# A nanobody against a DUF5348 domain

The surface this nanobody covers is a stretch of β-strands and adjoining loops on a DUF5348 domain-containing protein from Eubacteriales. It mixes aromatic, aliphatic and positively charged side chains. All structures and binding effects here come from computation, with none measured.

Target sequence: MIRKGYLAYNHRYSRYEIVFSTDETYMLHCGDCFSIYDTDSGHYVPTRIEYDTNWYLIGTSLKTGALVKINM

Starting nanobody: QVQLVESGGGLVQAGGSLRLSCAASGFTYDAYVTHWYRQAPGKEREWVAAITSVGGYTHYADSVKGRFTISRDNAKNTVYLQMNSLKPEDTAVYYCNVDLLGEDTEESTYWGQGTQVTVSA

Numbering is sequential along each chain and follows no antibody scheme. Residues belong to the binder unless marked as the target's. At the start, CDR1 meets target Ser21 and Thr22, CDR2 covers target Tyr6 and the turn around Thr64, and CDR3 runs along target residues 1 to 6. Each step mutates the best design so far, and mutations carry forward only where stated.

## 1. Positions 57, 101 and 102

With aspartate in place of Tyr57, phenylalanine in place of Leu101 and aspartate in place of Gly102, predicted affinity decreases. Originally, Tyr57 and Leu101 both pack against target Tyr6, and Gly102 forms a backbone hydrogen bond with target Lys4. The variant has no reliable pose, so its contacts are unknown.

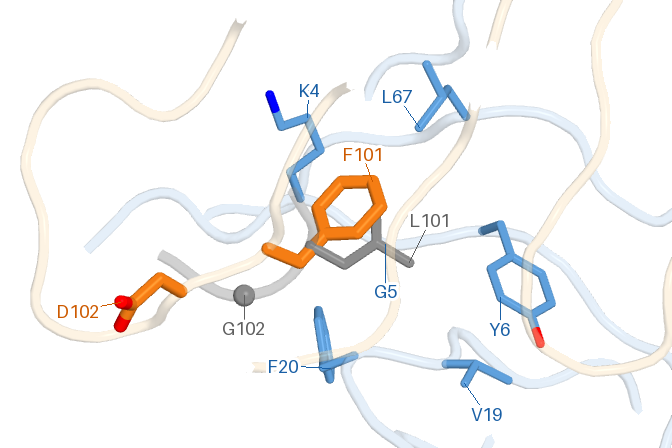
Phe101 and Asp102, laid onto the earlier pose near target Lys4 and Tyr6, with old side chains gray, new ones orange and target residues blue. These views use one predicted model apiece and draw its polar contacts as dashes; the text goes by what most predictions agree on, which may be fewer bonds.

## 2. Positions 31, 101 and 104

Phenylalanine in place of Ala31, tyrosine in place of Leu101 and glutamine in place of Asp104 decrease predicted affinity. Ala31 had rested on target Ser21, and Asp104 had formed salt bridges with target Lys4 and Lys69. Added bulk or lost charge could be responsible, but the pose is too uncertain to tell.

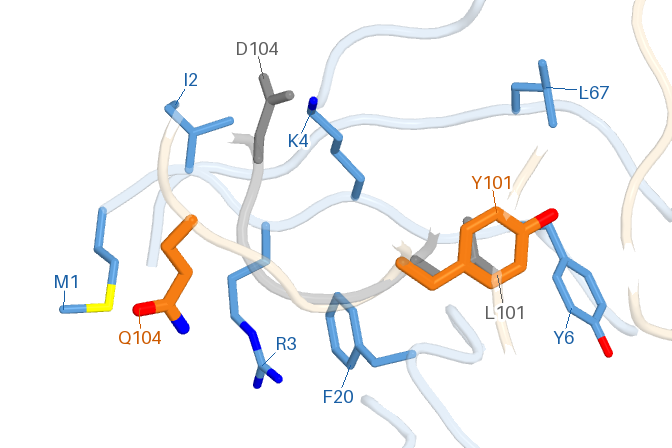
Tyr101 and Gln104 near target Ile2, Lys4 and Tyr6.

## 3. Positions 59, 101 and 104

Predicted affinity decreases with asparagine in place of His59, lysine in place of Leu101 and glutamine in place of Asp104. His59 had hydrogen-bonded to the backbone of target Thr64. The mutations shift CDR3 toward positive charge, which may suit target Lys4 poorly, though no dependable pose emerges.

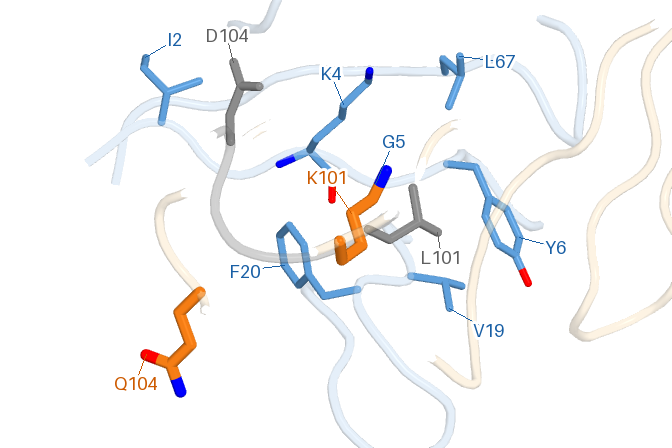
Lys101 and Gln104 near target Ile2, Lys4 and Tyr6.

## 4. Position 57

Glycine in place of Tyr57 decreases predicted affinity sharply. The tyrosine had spanned target Tyr6, Ala8, Thr64 and Gly65, and without it the binding geometry is unresolved. Lost packing is a likely cause, although glycine may also loosen the loop.

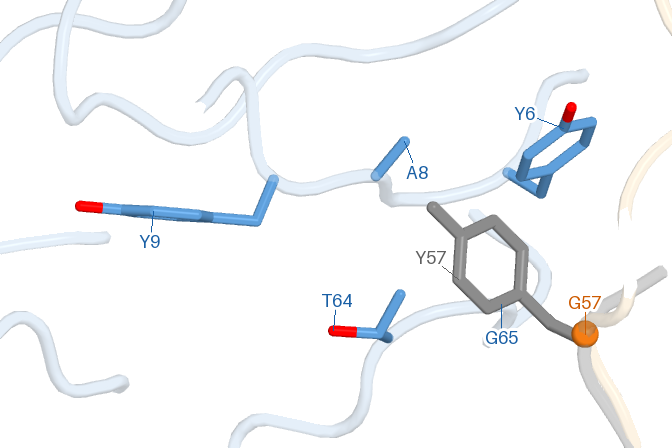
Gly57, laid onto the earlier pose near target Tyr6, Ala8 and Thr64.

## 5. Positions 31, 103 and 109

Given asparagine in place of Ala31, isoleucine in place of Glu103 and arginine in place of Thr109, predicted affinity decreases. Glu103 had lain against target Met1, while Thr109 only grazed target Lys4. Arginine might repel that lysine, but the complex cannot be modelled with confidence.

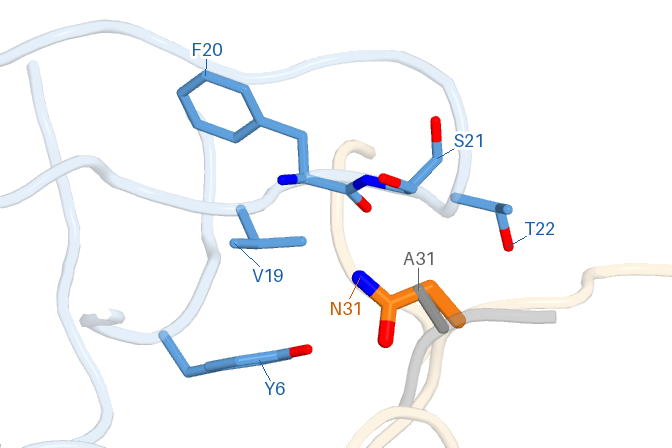
Asn31 near target Ser21 and Thr22.

## 6. Positions 57, 103 and 109

Phenylalanine in place of Tyr57, threonine in place of Glu103 and glutamate in place of Thr109 leave predicted affinity about the same. Phe57 still packs on target Tyr6, Thr64 and Gly65, suggesting that the ring matters more than the hydroxyl. The other two new residues contribute little contact.

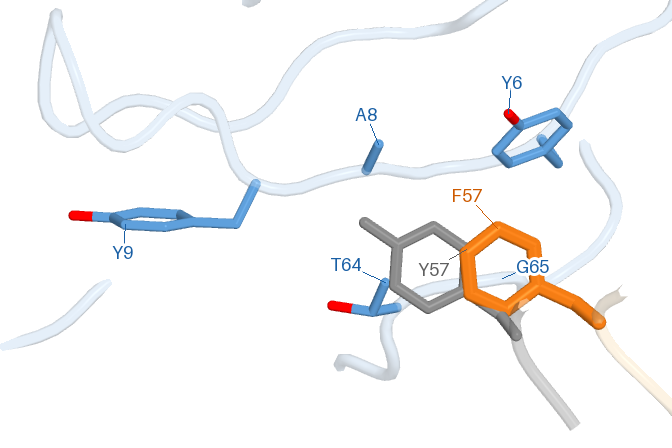
Phe57 near target Tyr6, Thr64 and Gly65.

## 7. Position 55

Aspartate in place of Gly55 increases predicted affinity. Glycine hardly reached target Tyr6, whereas Asp55 packs against it and hydrogen-bonds to it through both backbone and side chain. A short carboxylate is a natural partner for tyrosine, and this pairing appears to outweigh the loss of Val54's backbone bond to the same residue and Asp104's salt bridge to target Lys4. The variant becomes the best design so far.

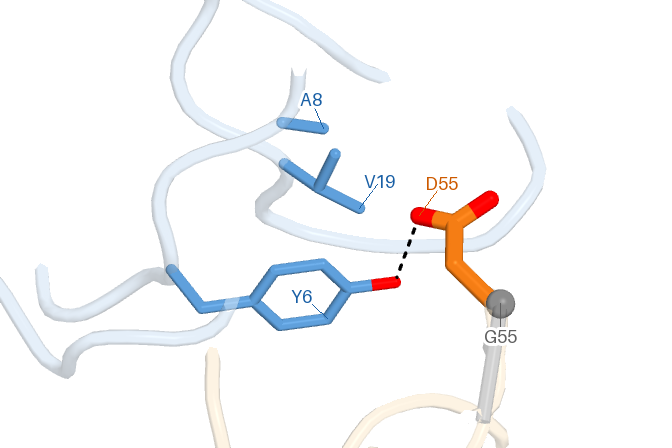
Asp55 near target Tyr6, Ala8 and Val19.

## 8. Position 57

With alanine in place of Tyr57, predicted affinity decreases greatly. Ala57 makes no lasting contact, and new packing elsewhere, such as His35 on target Leu67, does not compensate. Alanine is less flexible than glycine, so missing side-chain bulk better explains both this result and step 4.

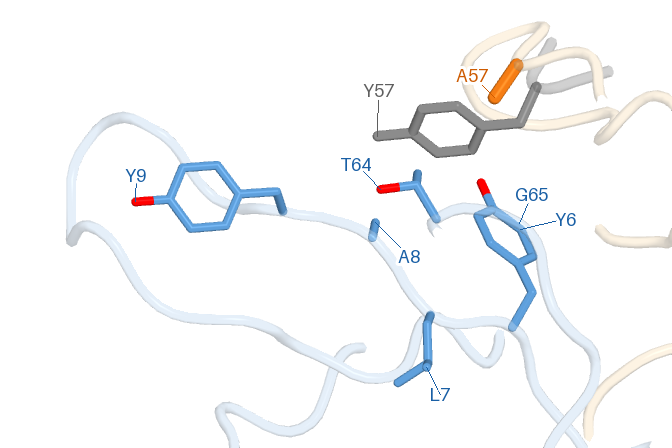
Ala57 near target Tyr6, Ala8 and Thr64.

## 9. Positions 52, 101 and 104

A large decrease in predicted affinity follows proline in place of Thr52, isoleucine in place of Leu101 and glutamate in place of Asp104. Thr52 had packed on target Tyr6 and Gly65. Proline could distort CDR2, and the other mutations alter side-chain shape and reach, but there is no trustworthy pose to examine.

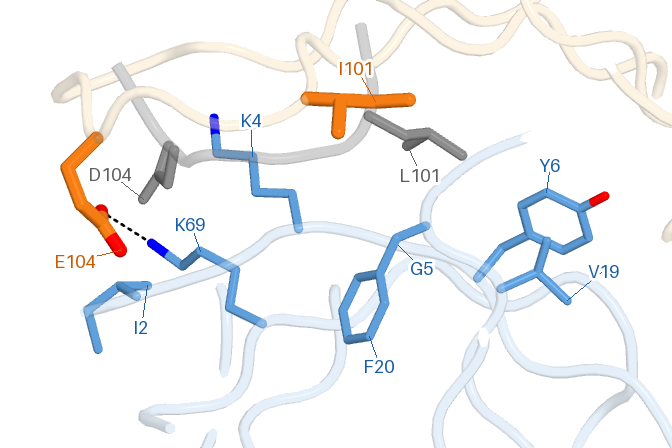
Ile101 and Glu104 near target Lys4, Tyr6 and Lys69.

## 10. Positions 55, 59 and 104

Glutamate in place of Asp55, valine in place of His59 and tryptophan in place of Asp104 decrease predicted affinity steeply. Glu55 keeps the bonds to target Tyr6 but brings its charge close to target Glu17. Val59 loses the hydrogen bond to target Thr64, and Trp104 keeps only packing on target Ile2. Any of these could contribute.

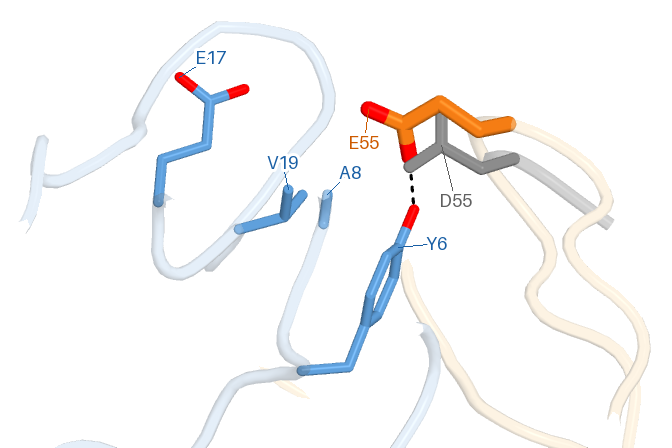
Glu55 near target Tyr6 and Glu17.

## 11. Positions 30, 101 and 102

Predicted affinity decreases heavily with glycine in place of Asp30, phenylalanine in place of Leu101 and arginine in place of Gly102. Glycine cannot reproduce Asp30's side-chain hydrogen bonds to target Thr22, and the larger residues may crowd CDR3. The pose is too doubtful to confirm either idea.

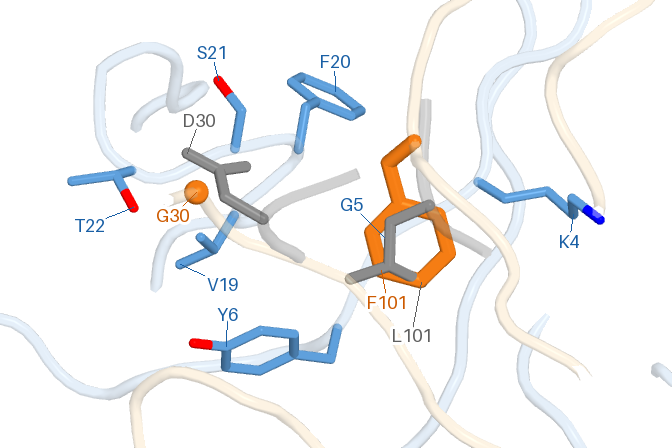
Phe101 and Gly30 near target Lys4, Tyr6 and Thr22.

## 12. Position 103

Lysine in place of Glu103 leaves predicted affinity essentially unchanged. Packing on target Met1 disappears, Lys103 just brushes target Lys4, and Gly102 gains a backbone hydrogen bond to target Arg3. Tolerance of a charge reversal suggests a peripheral position.

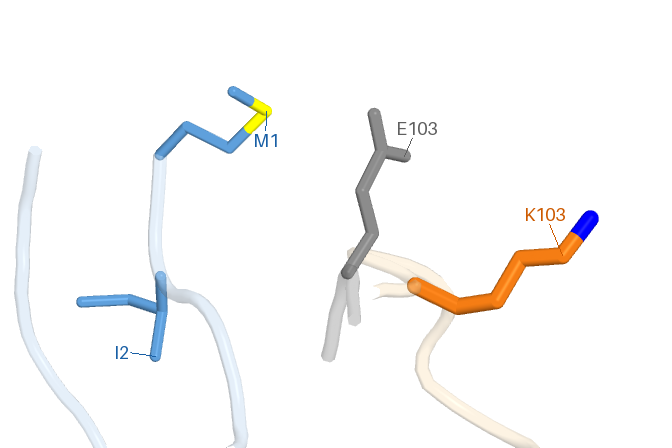
Lys103 with target Met1 and Ile2.

## 13. Position 102

With phenylalanine in place of Gly102, predicted affinity decreases. The backbone hydrogen bond to target Lys4 is lost, and the ring finds little to pack against. Glycine probably permits a close approach or backbone shape that larger residues hinder.

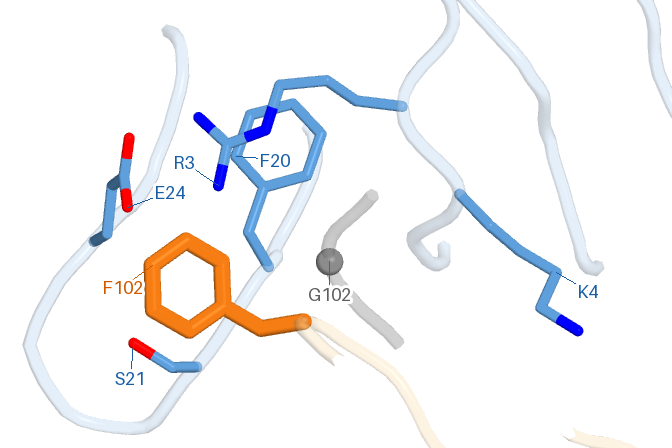
Phe102 near target Arg3 and Lys4.

## 14. Positions 57, 102 and 104

Leucine in place of Tyr57, with methionine in place of both Gly102 and Asp104, decreases predicted affinity. Leu57 reaches the same target residues as tyrosine, but neither methionine holds a contact, so the backbone bonds to target Lys4 and Ile2 vanish. That points toward CDR3 without clearing the leucine.

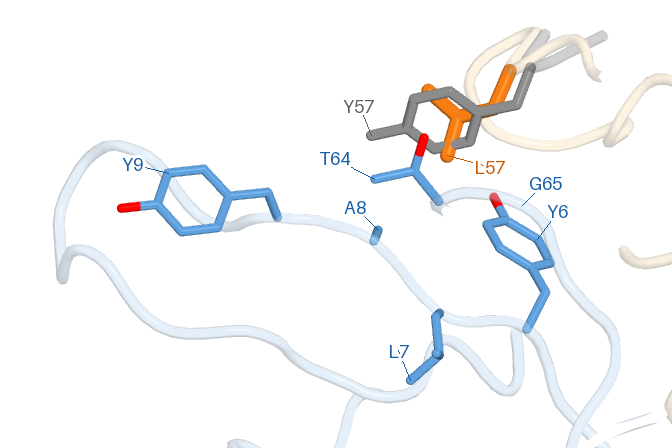
Leu57 near target Tyr6, Ala8 and Thr64.

## 15. Positions 57, 101 and 102

Phenylalanine in place of Tyr57, isoleucine in place of Leu101 and arginine in place of Gly102 bring a large decrease in predicted affinity. Positions 57 and 101 both stop packing on target Tyr6, and Arg102 loses the backbone bond to target Lys4. Since Phe57 was tolerated in step 6, the CDR3 mutations are likelier causes.

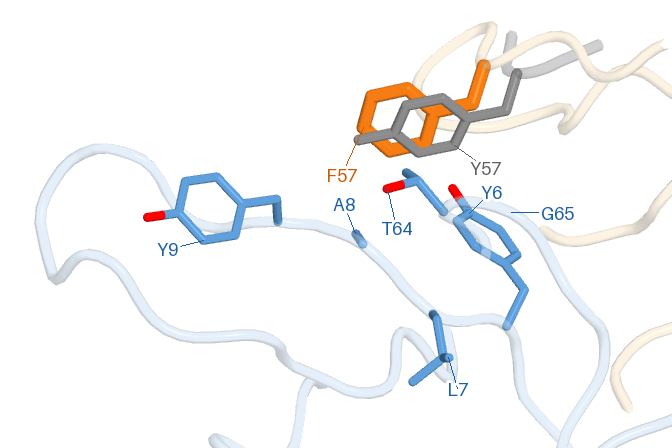
Phe57 near target Tyr6, Ala8 and Thr64.

## 16. Positions 100, 103 and 108

Predicted affinity increases with glutamate in place of Leu100, aspartate in place of Glu103 and aspartate in place of Ser108. The contacts do not explain this: Glu100 and Asp108 only skim target Lys4, Ser108's hydrogen bond to it is gone, and Asp103 approaches the like-charged target Glu24. General attraction between a more acidic loop and the lysine is possible. All three mutations carry forward.

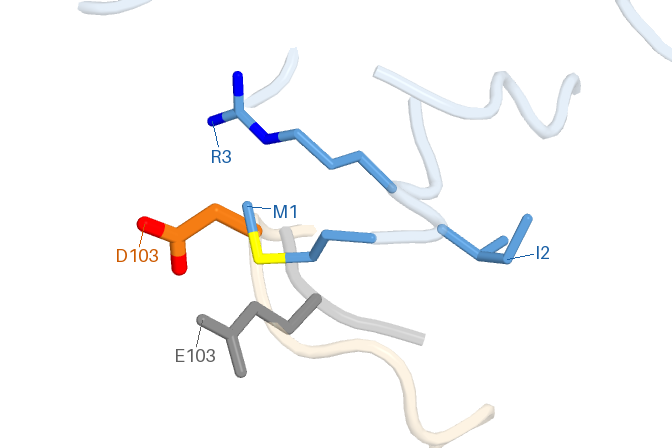
Asp103 with target Met1, Ile2 and Arg3.

## 17. Positions 29, 100 and 103

Asparagine in place of Tyr29, leucine in place of Glu100 and lysine in place of Asp103 increase predicted affinity. None of the three makes a firm contact, though Asp30 gains packing on target Ser21. Relief of the repulsion from target Glu24 may help, but no mutation can be credited alone. This becomes the best design so far.

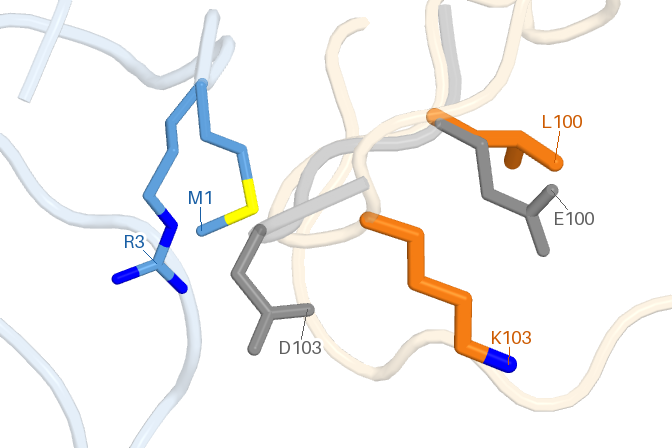
Lys103 and Leu100 with target Met1 and Arg3.

## 18. Positions 31, 55 and 108

With valine in place of Ala31, glycine in place of Asp55 and serine in place of Asp108, predicted affinity decreases sharply. Val31 extends its packing to target Tyr6 and Thr22, but Gly55 gives up every bond to that tyrosine. Asp108, which by now forms a salt bridge with target Lys4, yields to a neutral hydrogen bond. Step 7 suggests that losing Asp55 explains at least part of the drop.

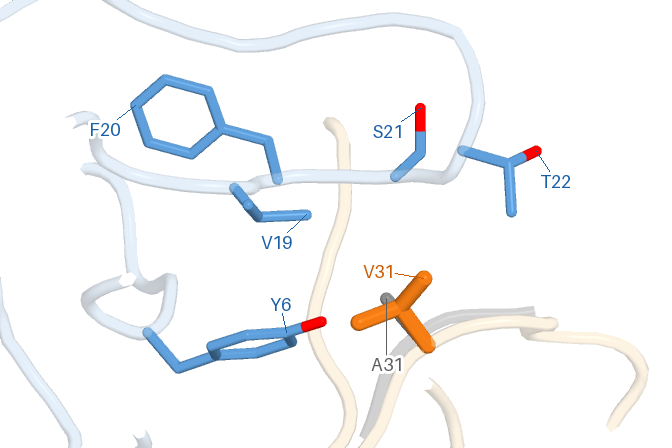
Val31 near target Tyr6, Ser21 and Thr22.

## 19. Position 33

Methionine in place of Val33 decreases predicted affinity. Valine packs on both target Tyr6 and Leu67, while methionine keeps only Leu67. A compact, branched side chain seems to fit this space better than a long, flexible one.

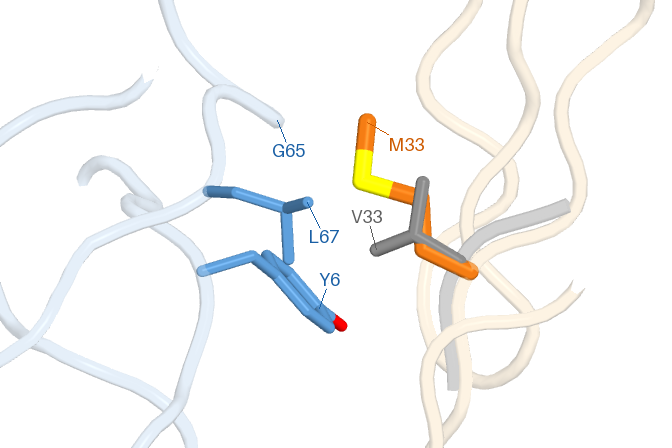
Met33 near target Tyr6 and Leu67.

## The resulting design

The best design overall comes from step 17, and its predicted affinity is far above the start. It carries Asn29, Asp55, Lys103 and Asp108, with Leu100 restored, and its interface is modelled with confidence.

Final nanobody: QVQLVESGGGLVQAGGSLRLSCAASGFTNDAYVTHWYRQAPGKEREWVAAITSVDGYTHYADSVKGRFTISRDNAKNTVYLQMNSLKPEDTAVYYCNVDLLGKDTEEDTYWGQGTQVTVSA

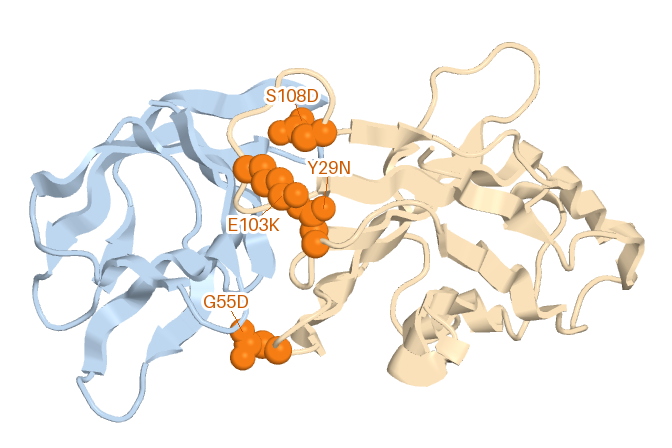
The whole final complex, with the target pale blue, the binder pale orange and side chains that differ from the start as orange spheres.

## What this target wants

The predictions favor enclosing target Tyr6 with a compact valine at 33, a short hydrogen-bonding aspartate at 55 and a large side chain, preferably aromatic, at 57. Thr52, Val54 and Leu101 complete this packing. Every variant replacing Leu101 has lower predicted affinity, although each also carries other mutations.

Target Lys4 pairs with the acidic Asp99 and Asp108. Around the edges, Asp30 hydrogen-bonds to target Thr22 and His59 to target Thr64, while framework Tyr37 and Trp47 meet target Tyr37 and Thr39. Position 103 tolerates either charge.

The predictions disfavor tiny residues at 57, methionine at 33 and bulk at 102, where glycine fares best. More tentatively, they argue against replacing Asp104 or bringing acidic side chains close to target Glu17 and Glu24.